Student: Which surface of the target does this nanobody cover? The target is a DUF1330 domain-containing protein from Bradyrhizobium jicamae.

Target sequence: MPKGYFLSEVDVANTEAYEAYRTRVLPTVEKFGGRFLVRGGQPQAIEGGGFANRVIVIEFDSPEQVMAWYNCSEYQAIVPIRHANAITRAACLIGA

Starting nanobody: QVQLQESGGGLVQPGGSLRLSCAASGSVSSINGMGWYRQVPGKERELVATILKSGKTNFADSARGRFTISRGNAKNTVYLQMNNLKPEDTAVYYCWSFSPSRGLEATWGQGTQVTVSS

Tutor: It covers the target's helix around P80, H83, A84 and N85, the following strand from A86 to T88, and a helix bearing A17 and R24. All three CDRs and some framework residues take part. Numbering is sequential along each chain, with no antibody scheme. Every structure and binding effect here is predicted rather than measured. Each mutant is built on and compared with the reference, the best design so far.

Student: What does K56R/N58Q/F98Y do to the starting nanobody?

Tutor: It is expected to help, and becomes the reference. In CDR2, R56 keeps lysine's contact with target I87 and adds a salt bridge to target D11, while Q58 preserves the hydrogen bonds to the target backbone at H83, A86 and T88. In CDR3, Y98 still lies against target I81, A84 and N85 but leaves A17. Binder T50 loses hold of target H83. No single substitution can take the credit.

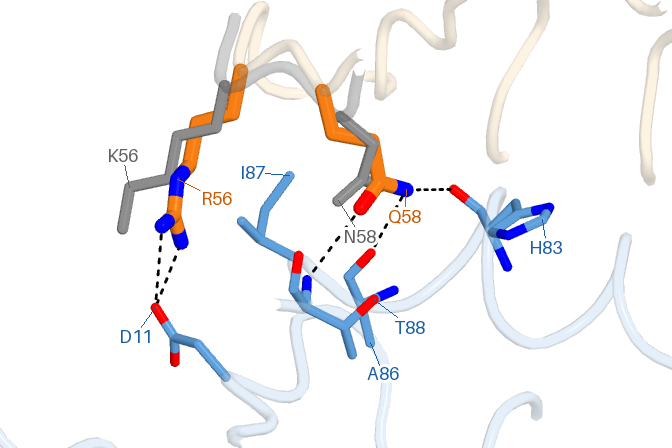
N58Q and K56R near target D11, H83, A86, I87 and T88, with old side chains gray, new ones orange and target residues blue. Each close-up shows one of several predicted models, with close polar atoms joined by dashes; the text counts only contacts that most of the models share.

Student: What about P100L, in CDR3?

Tutor: This mutant is less likely to bind, by the model. Leucine reaches target A17, where proline had no steady contact, and binder Y37 and T50 gain contact with target H83. Those gains don't explain the result; perhaps proline's rigidity helps shape the loop.

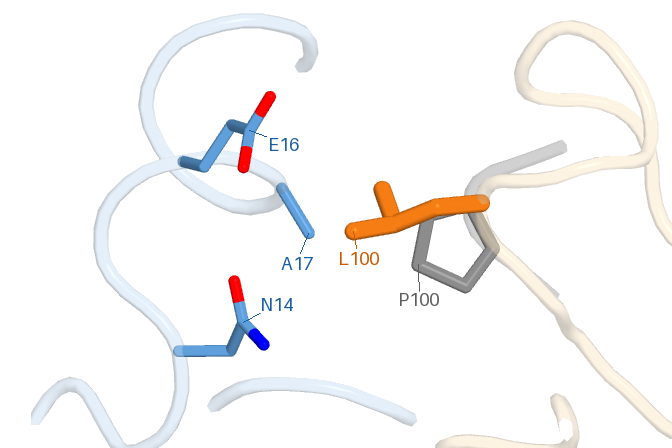
P100L beside target N14, E16 and A17.

Student: And A106I, in the same loop?

Tutor: It is expected to hurt. Alanine only grazes target P80, whereas isoleucine presses against P80 and I81. Binder L104 loses its own contact with I81, so the added bulk may just displace a neighbor.

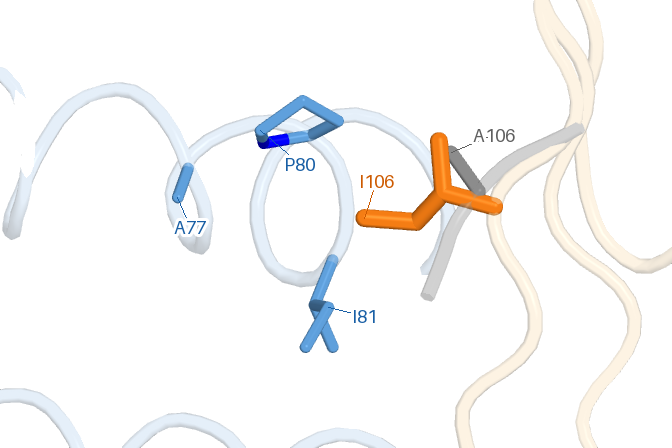
A106I beside target A77, P80 and I81.

Student: How does L52I/W96A fare?

Tutor: We expect a stronger binder, and both substitutions carry forward. I52 in CDR2 meets target A84 and I87, as leucine did. In CDR3, alanine gives up tryptophan's contacts with target P80, H83 and A84, yet binder Y37, T50 and Q58 all close against H83. Removing the large ring may let them settle, though the two substitutions aren't separated.

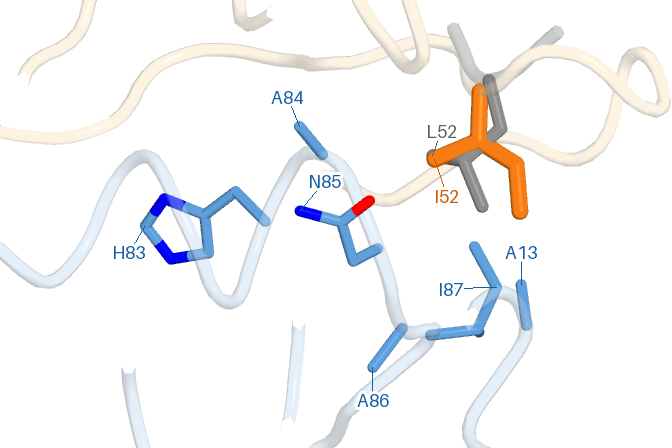
L52I with target A13 and H83 through I87.

Student: What happens with N32E/T50I/L104M?

Tutor: The model makes it far less likely to bind and cannot place it reliably. In the reference, N32 in CDR1 hydrogen-bonds to target N85, T50 touches target H83, and L104 covers target A20, R24 and I81. Any of these could be disrupted.

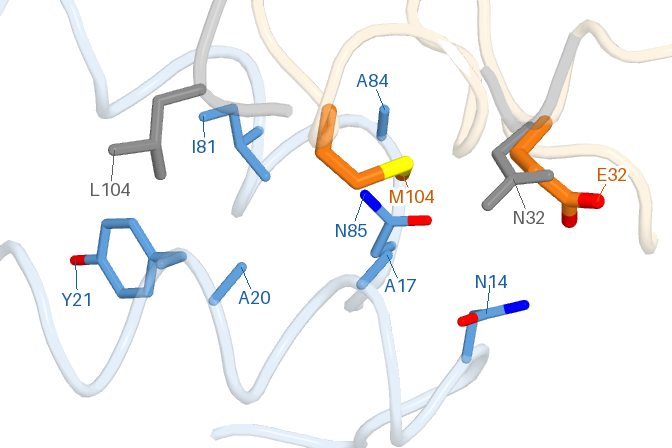
L104M and N32E laid onto the reference pose, near target A17, A20, I81 and N85.

Student: And N32D/T50V/R56K?

Tutor: A much weaker binder is expected. D32 still touches target N85 but hydrogen-bonds to target N14 instead. V50 keeps contact with target H83, which binder Q58 no longer rests against. K56 retains target I87 without the D11 salt bridge. The altered polar contacts may matter, but the blame can't be divided.

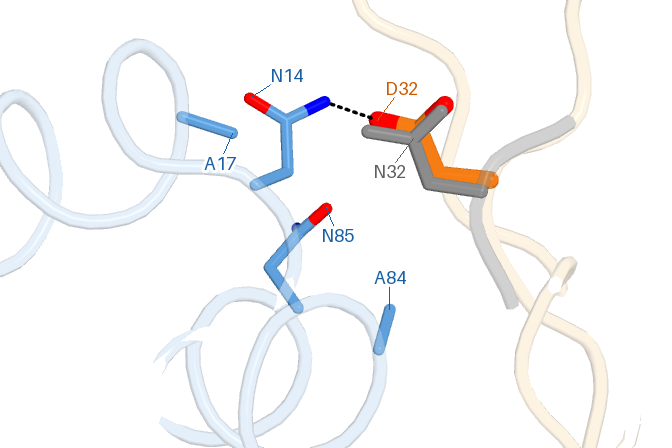
N32D among target N14, A17, A84 and N85.

Student: What does I52L/G103Y do?

Tutor: It is expected to hurt badly, and its position on the target is uncertain. I52 had rested against target A84 and I87, and G103 in CDR3 had skimmed target I81. Earlier designs dock with leucine at 52, so I suspect the tyrosine, which replaces a small, flexible residue.

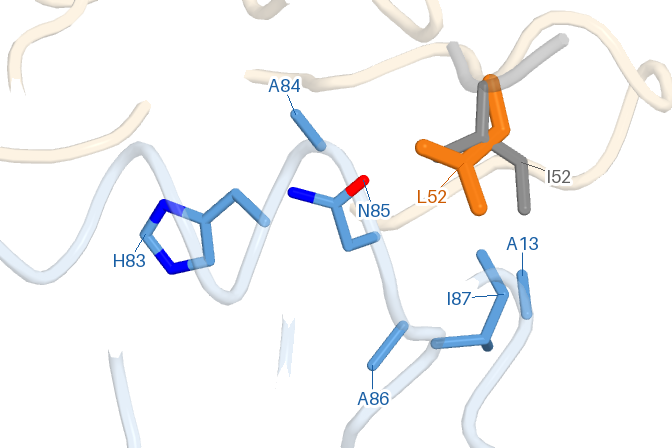
I52L laid onto the reference pose, with target A13 and H83 through I87.

Student: How about G33V/Q58N?

Tutor: Binding is far less likely, by the model, with no dependable arrangement. G33 in CDR1 lies just at the edge of target A84, so valine may not fit. Q58 had hydrogen-bonded to the target backbone and to T88, though asparagine makes the same backbone bonds in the starting design.

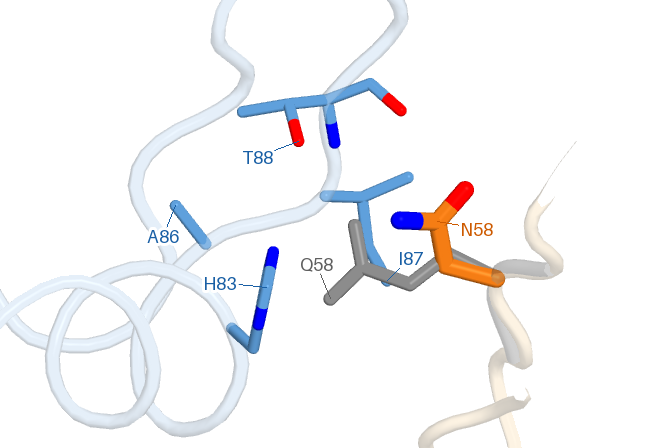
Q58N laid onto the reference pose, near target H83, A86, I87 and T88.

Student: What is the effect of S54D, in CDR2?

Tutor: It is expected to help, and joins the reference. Neither serine nor aspartate touches the target steadily, and binder R56 loses its salt bridge to target D11. The contacts don't explain the gain, but they suggest that this bridge is dispensable.

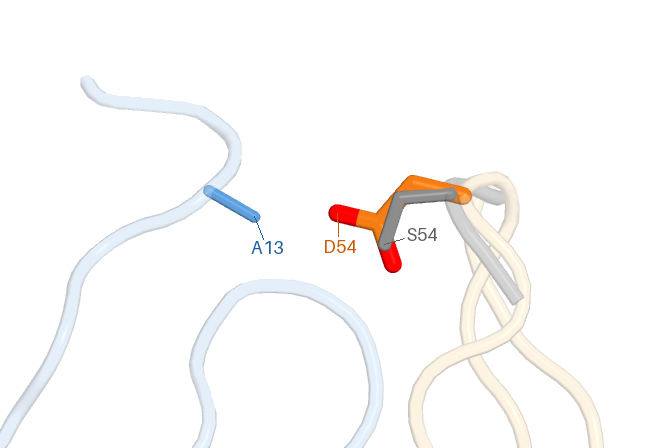
S54D near target A13.

Student: And I52V?

Tutor: That is expected to be a weaker binder. Valine meets the same target A84 and I87, and binder T50 gains a hydrogen bond to the backbone of target H83. Being one carbon smaller, valine may fill this nonpolar spot less well.

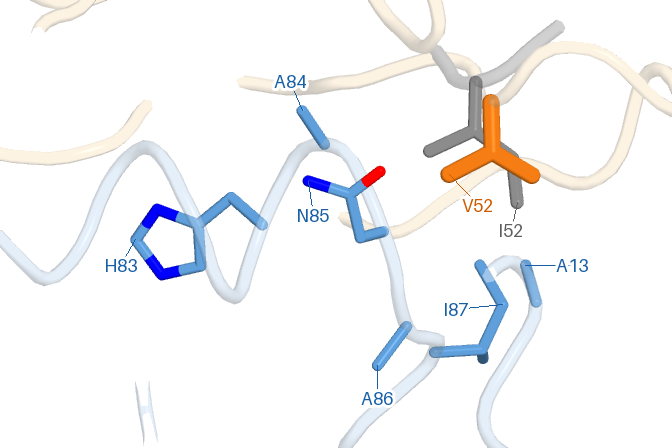
I52V with target A13 and H83 through I87.

Student: What about I52V/Y98M/E105R?

Tutor: The model finds it much less likely to bind and offers no trustworthy complex. Besides shrinking residue 52, it removes the ring lying against target I81, A84 and N85, and reverses the charge of E105 in CDR3, which brushed I81. Valine alone costs less, so the other substitutions probably contribute.

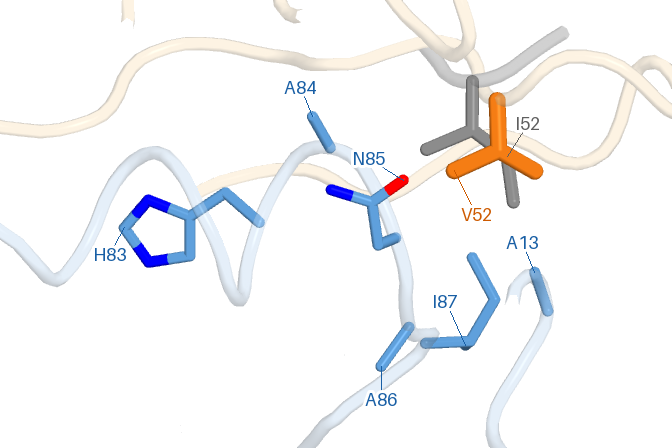
I52V beside target H83 through I87, with A13 nearby.

Student: How does R56Y/Y98D do?

Tutor: We expect it to hurt greatly, and its placement is unresolved. R56 had lain along target I87, and Y98 against target I81, A84 and N85. A short, charged aspartate plausibly suits that largely nonpolar patch poorly, though tyrosine at 56 may share the blame.

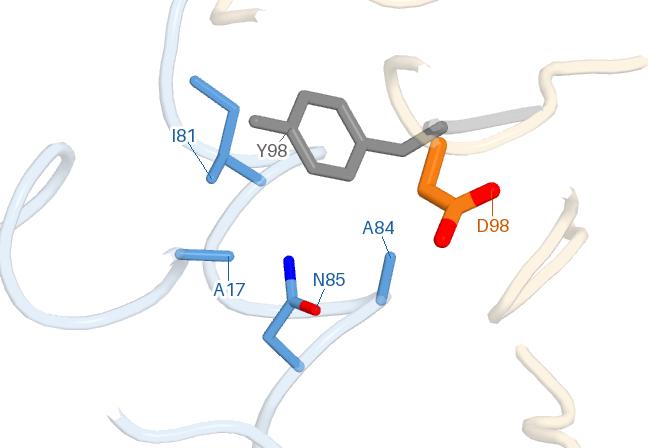
Y98D laid onto the reference pose, near target A17, I81, A84 and N85.

Student: What does N32T change?

Tutor: It is about as likely to bind, by the model, so the reference keeps N32. Threonine also hydrogen-bonds to target N85, and binder T50 gains a bond to the backbone of target H83. Either small, neutral polar residue seems to serve.

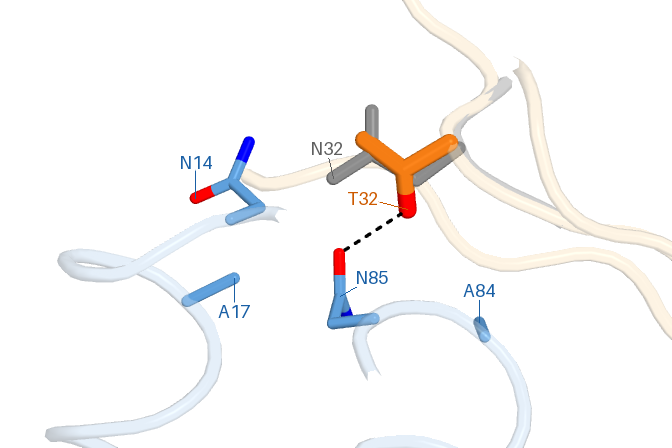
N32T among target N14, A17, A84 and N85.

Student: And T50S/I52V/Y98L?

Tutor: This is expected to be a far weaker binder. S50 adds a hydrogen bond to the backbone of target H83, and V52 additionally reaches target A13 and N85. But L98 loses N85, binder Q58 no longer leans on H83, and framework E44 leaves target S73. These smaller side chains may fit less snugly together.

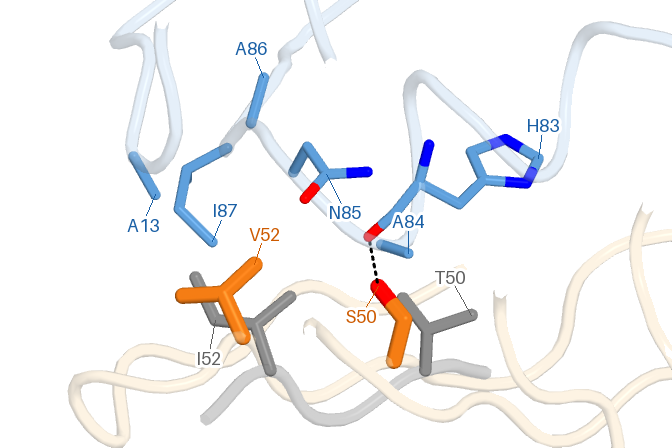
I52V and T50S with target A13 and H83 through I87.

Student: What comes of G33S/D54N/R56G?

Tutor: It is expected to hurt substantially. S33 meets target A84 and N54 grazes target A13, but G56 all but loses target I87. Binder T50 trades its side-on contact with target H83 for a backbone hydrogen bond, and E44 reaches target Q76. Uncovering I87, crowding A84 or undoing S54D could each contribute.

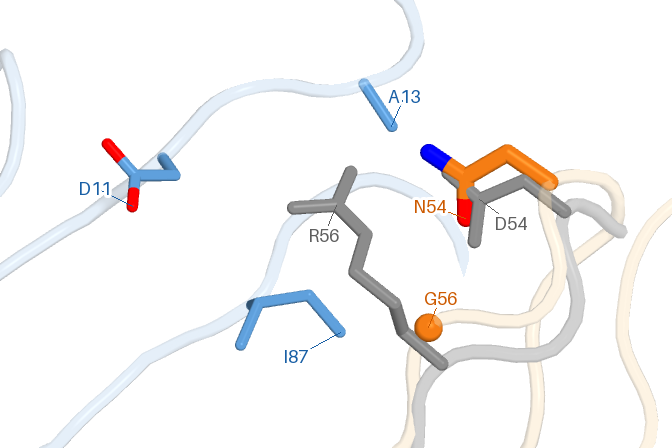
R56G and D54N near target D11, A13 and I87.

Student: What about T50V/I52L/G103Y?

Tutor: By the model, it is much less likely to bind. V50 keeps target H83, and L52 adds target N85 to A84 and I87. Y103 finds no steady partner despite its size, and binder Q58 stops resting against H83. The tyrosine may disturb CDR3, but it is never tested alone.

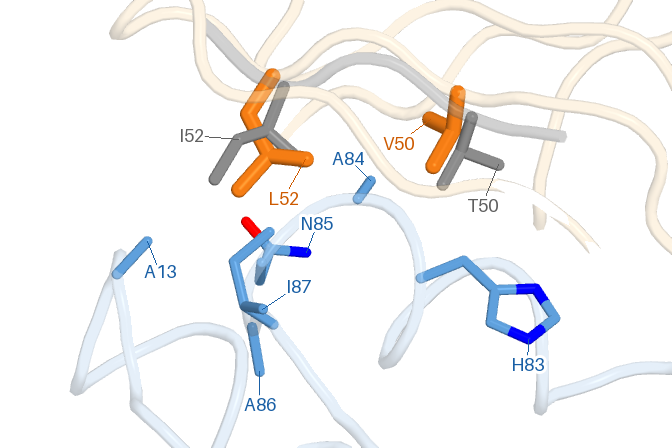
I52L and T50V with target A13 and H83 through I87.

Student: How does L104F compare?

Tutor: It is expected to make little difference, so L104 stays. Phenylalanine keeps target A20 and R24 while losing I81. This CDR3 position seems to accept either hydrophobic side chain.

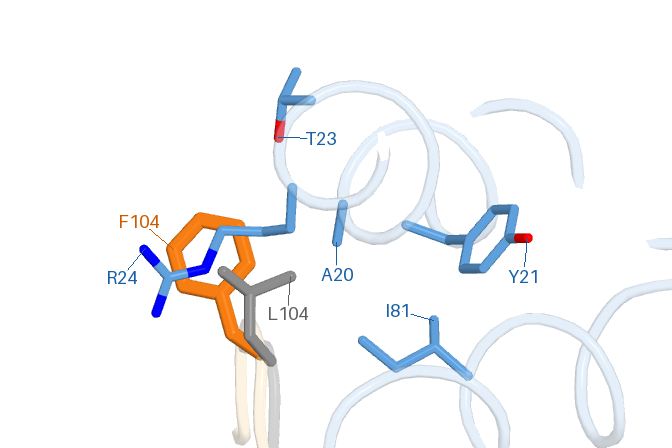
L104F near target A20, Y21, T23, R24 and I81.

Student: And T50P/I52L/G103S?

Tutor: We expect a far weaker binder. P50 scarcely reaches target H83, L52 spreads over target A84 through I87, and S103 skims target R24. Binder Q58 loses its bond to the H83 backbone, Y37 leaves target P80, and E44 shifts from target S73 to N71. Proline, lacking a backbone NH, may distort the strand leading into CDR2.

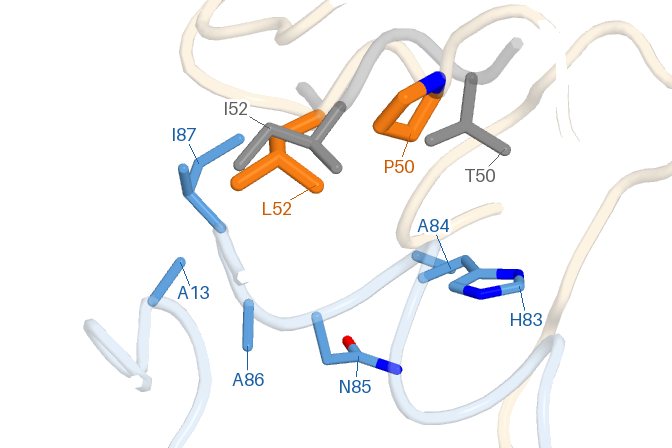
I52L and T50P with target A13 and H83 through I87.

Student: What does G33D/I52K do?

Tutor: It is expected to hurt severely, and the model settles on no convincing fit. Both substitutions put charge near target A84, where glycine left room and isoleucine also met target I87. Burying charges against these nonpolar residues would probably be costly.

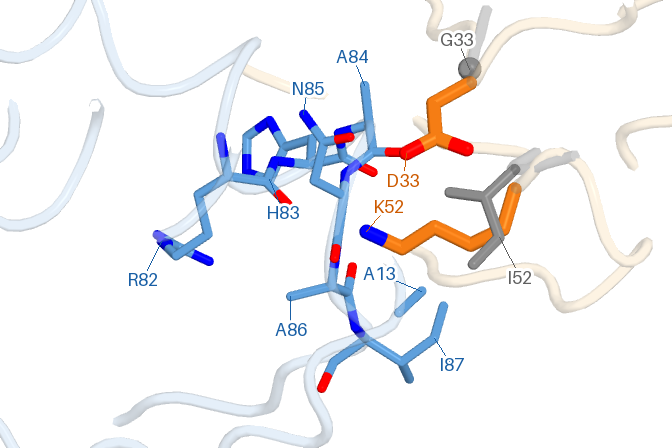
I52K and G33D laid onto the reference pose, near target A13 and R82 through I87.

Student: Which design is best overall?

Tutor: The one carrying L52I/S54D/K56R/N58Q/W96A/F98Y. It is expected to be a much stronger binder than the start, and its interface is modelled with confidence.

Final nanobody: QVQLQESGGGLVQPGGSLRLSCAASGSVSSINGMGWYRQVPGKERELVATIIKDGRTQFADSARGRFTISRGNAKNTVYLQMNNLKPEDTAVYYCASYSPSRGLEATWGQGTQVTVSS

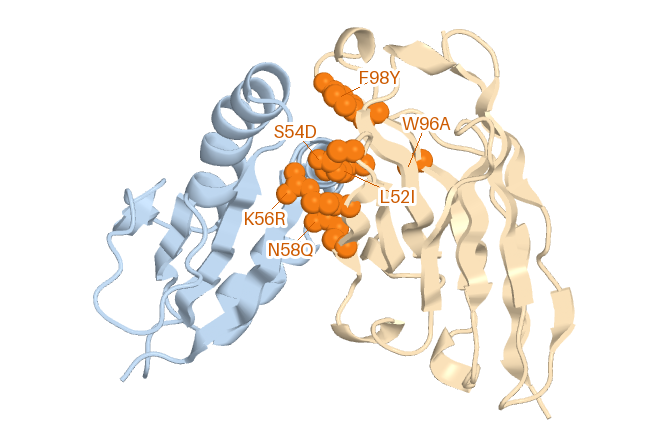
The final complex, with the target pale blue, the binder pale orange and side chains that differ from the start as orange spheres.

Student: What does this target want from a binder?

Tutor: The predictions favor a close fit around target H83, made by binder Y37, L47, T50 and Q58, with Q58 also hydrogen-bonding to the target backbone at H83, A86 and T88. Binder Y37 and W108 cover target P80.

At binder position 52, they prefer isoleucine to valine against target A84 and I87, and R56 lays a long side chain along I87. They favor a small, neutral polar residue at 32 for target N85, an aromatic ring at 98 over target I81, A84 and N85, and leucine or phenylalanine at 104 against target A20 and R24. Aspartate at 54 is favored without a steady contact, and alanine at 96 alongside I52.

They argue against the added bulk of P100L and A106I, despite the new contacts. More tentatively, since these substitutions come only in combinations, avoid replacing the binder's T50 or its glycines at 33 and 103, and avoid charge at 32, 52 or 98.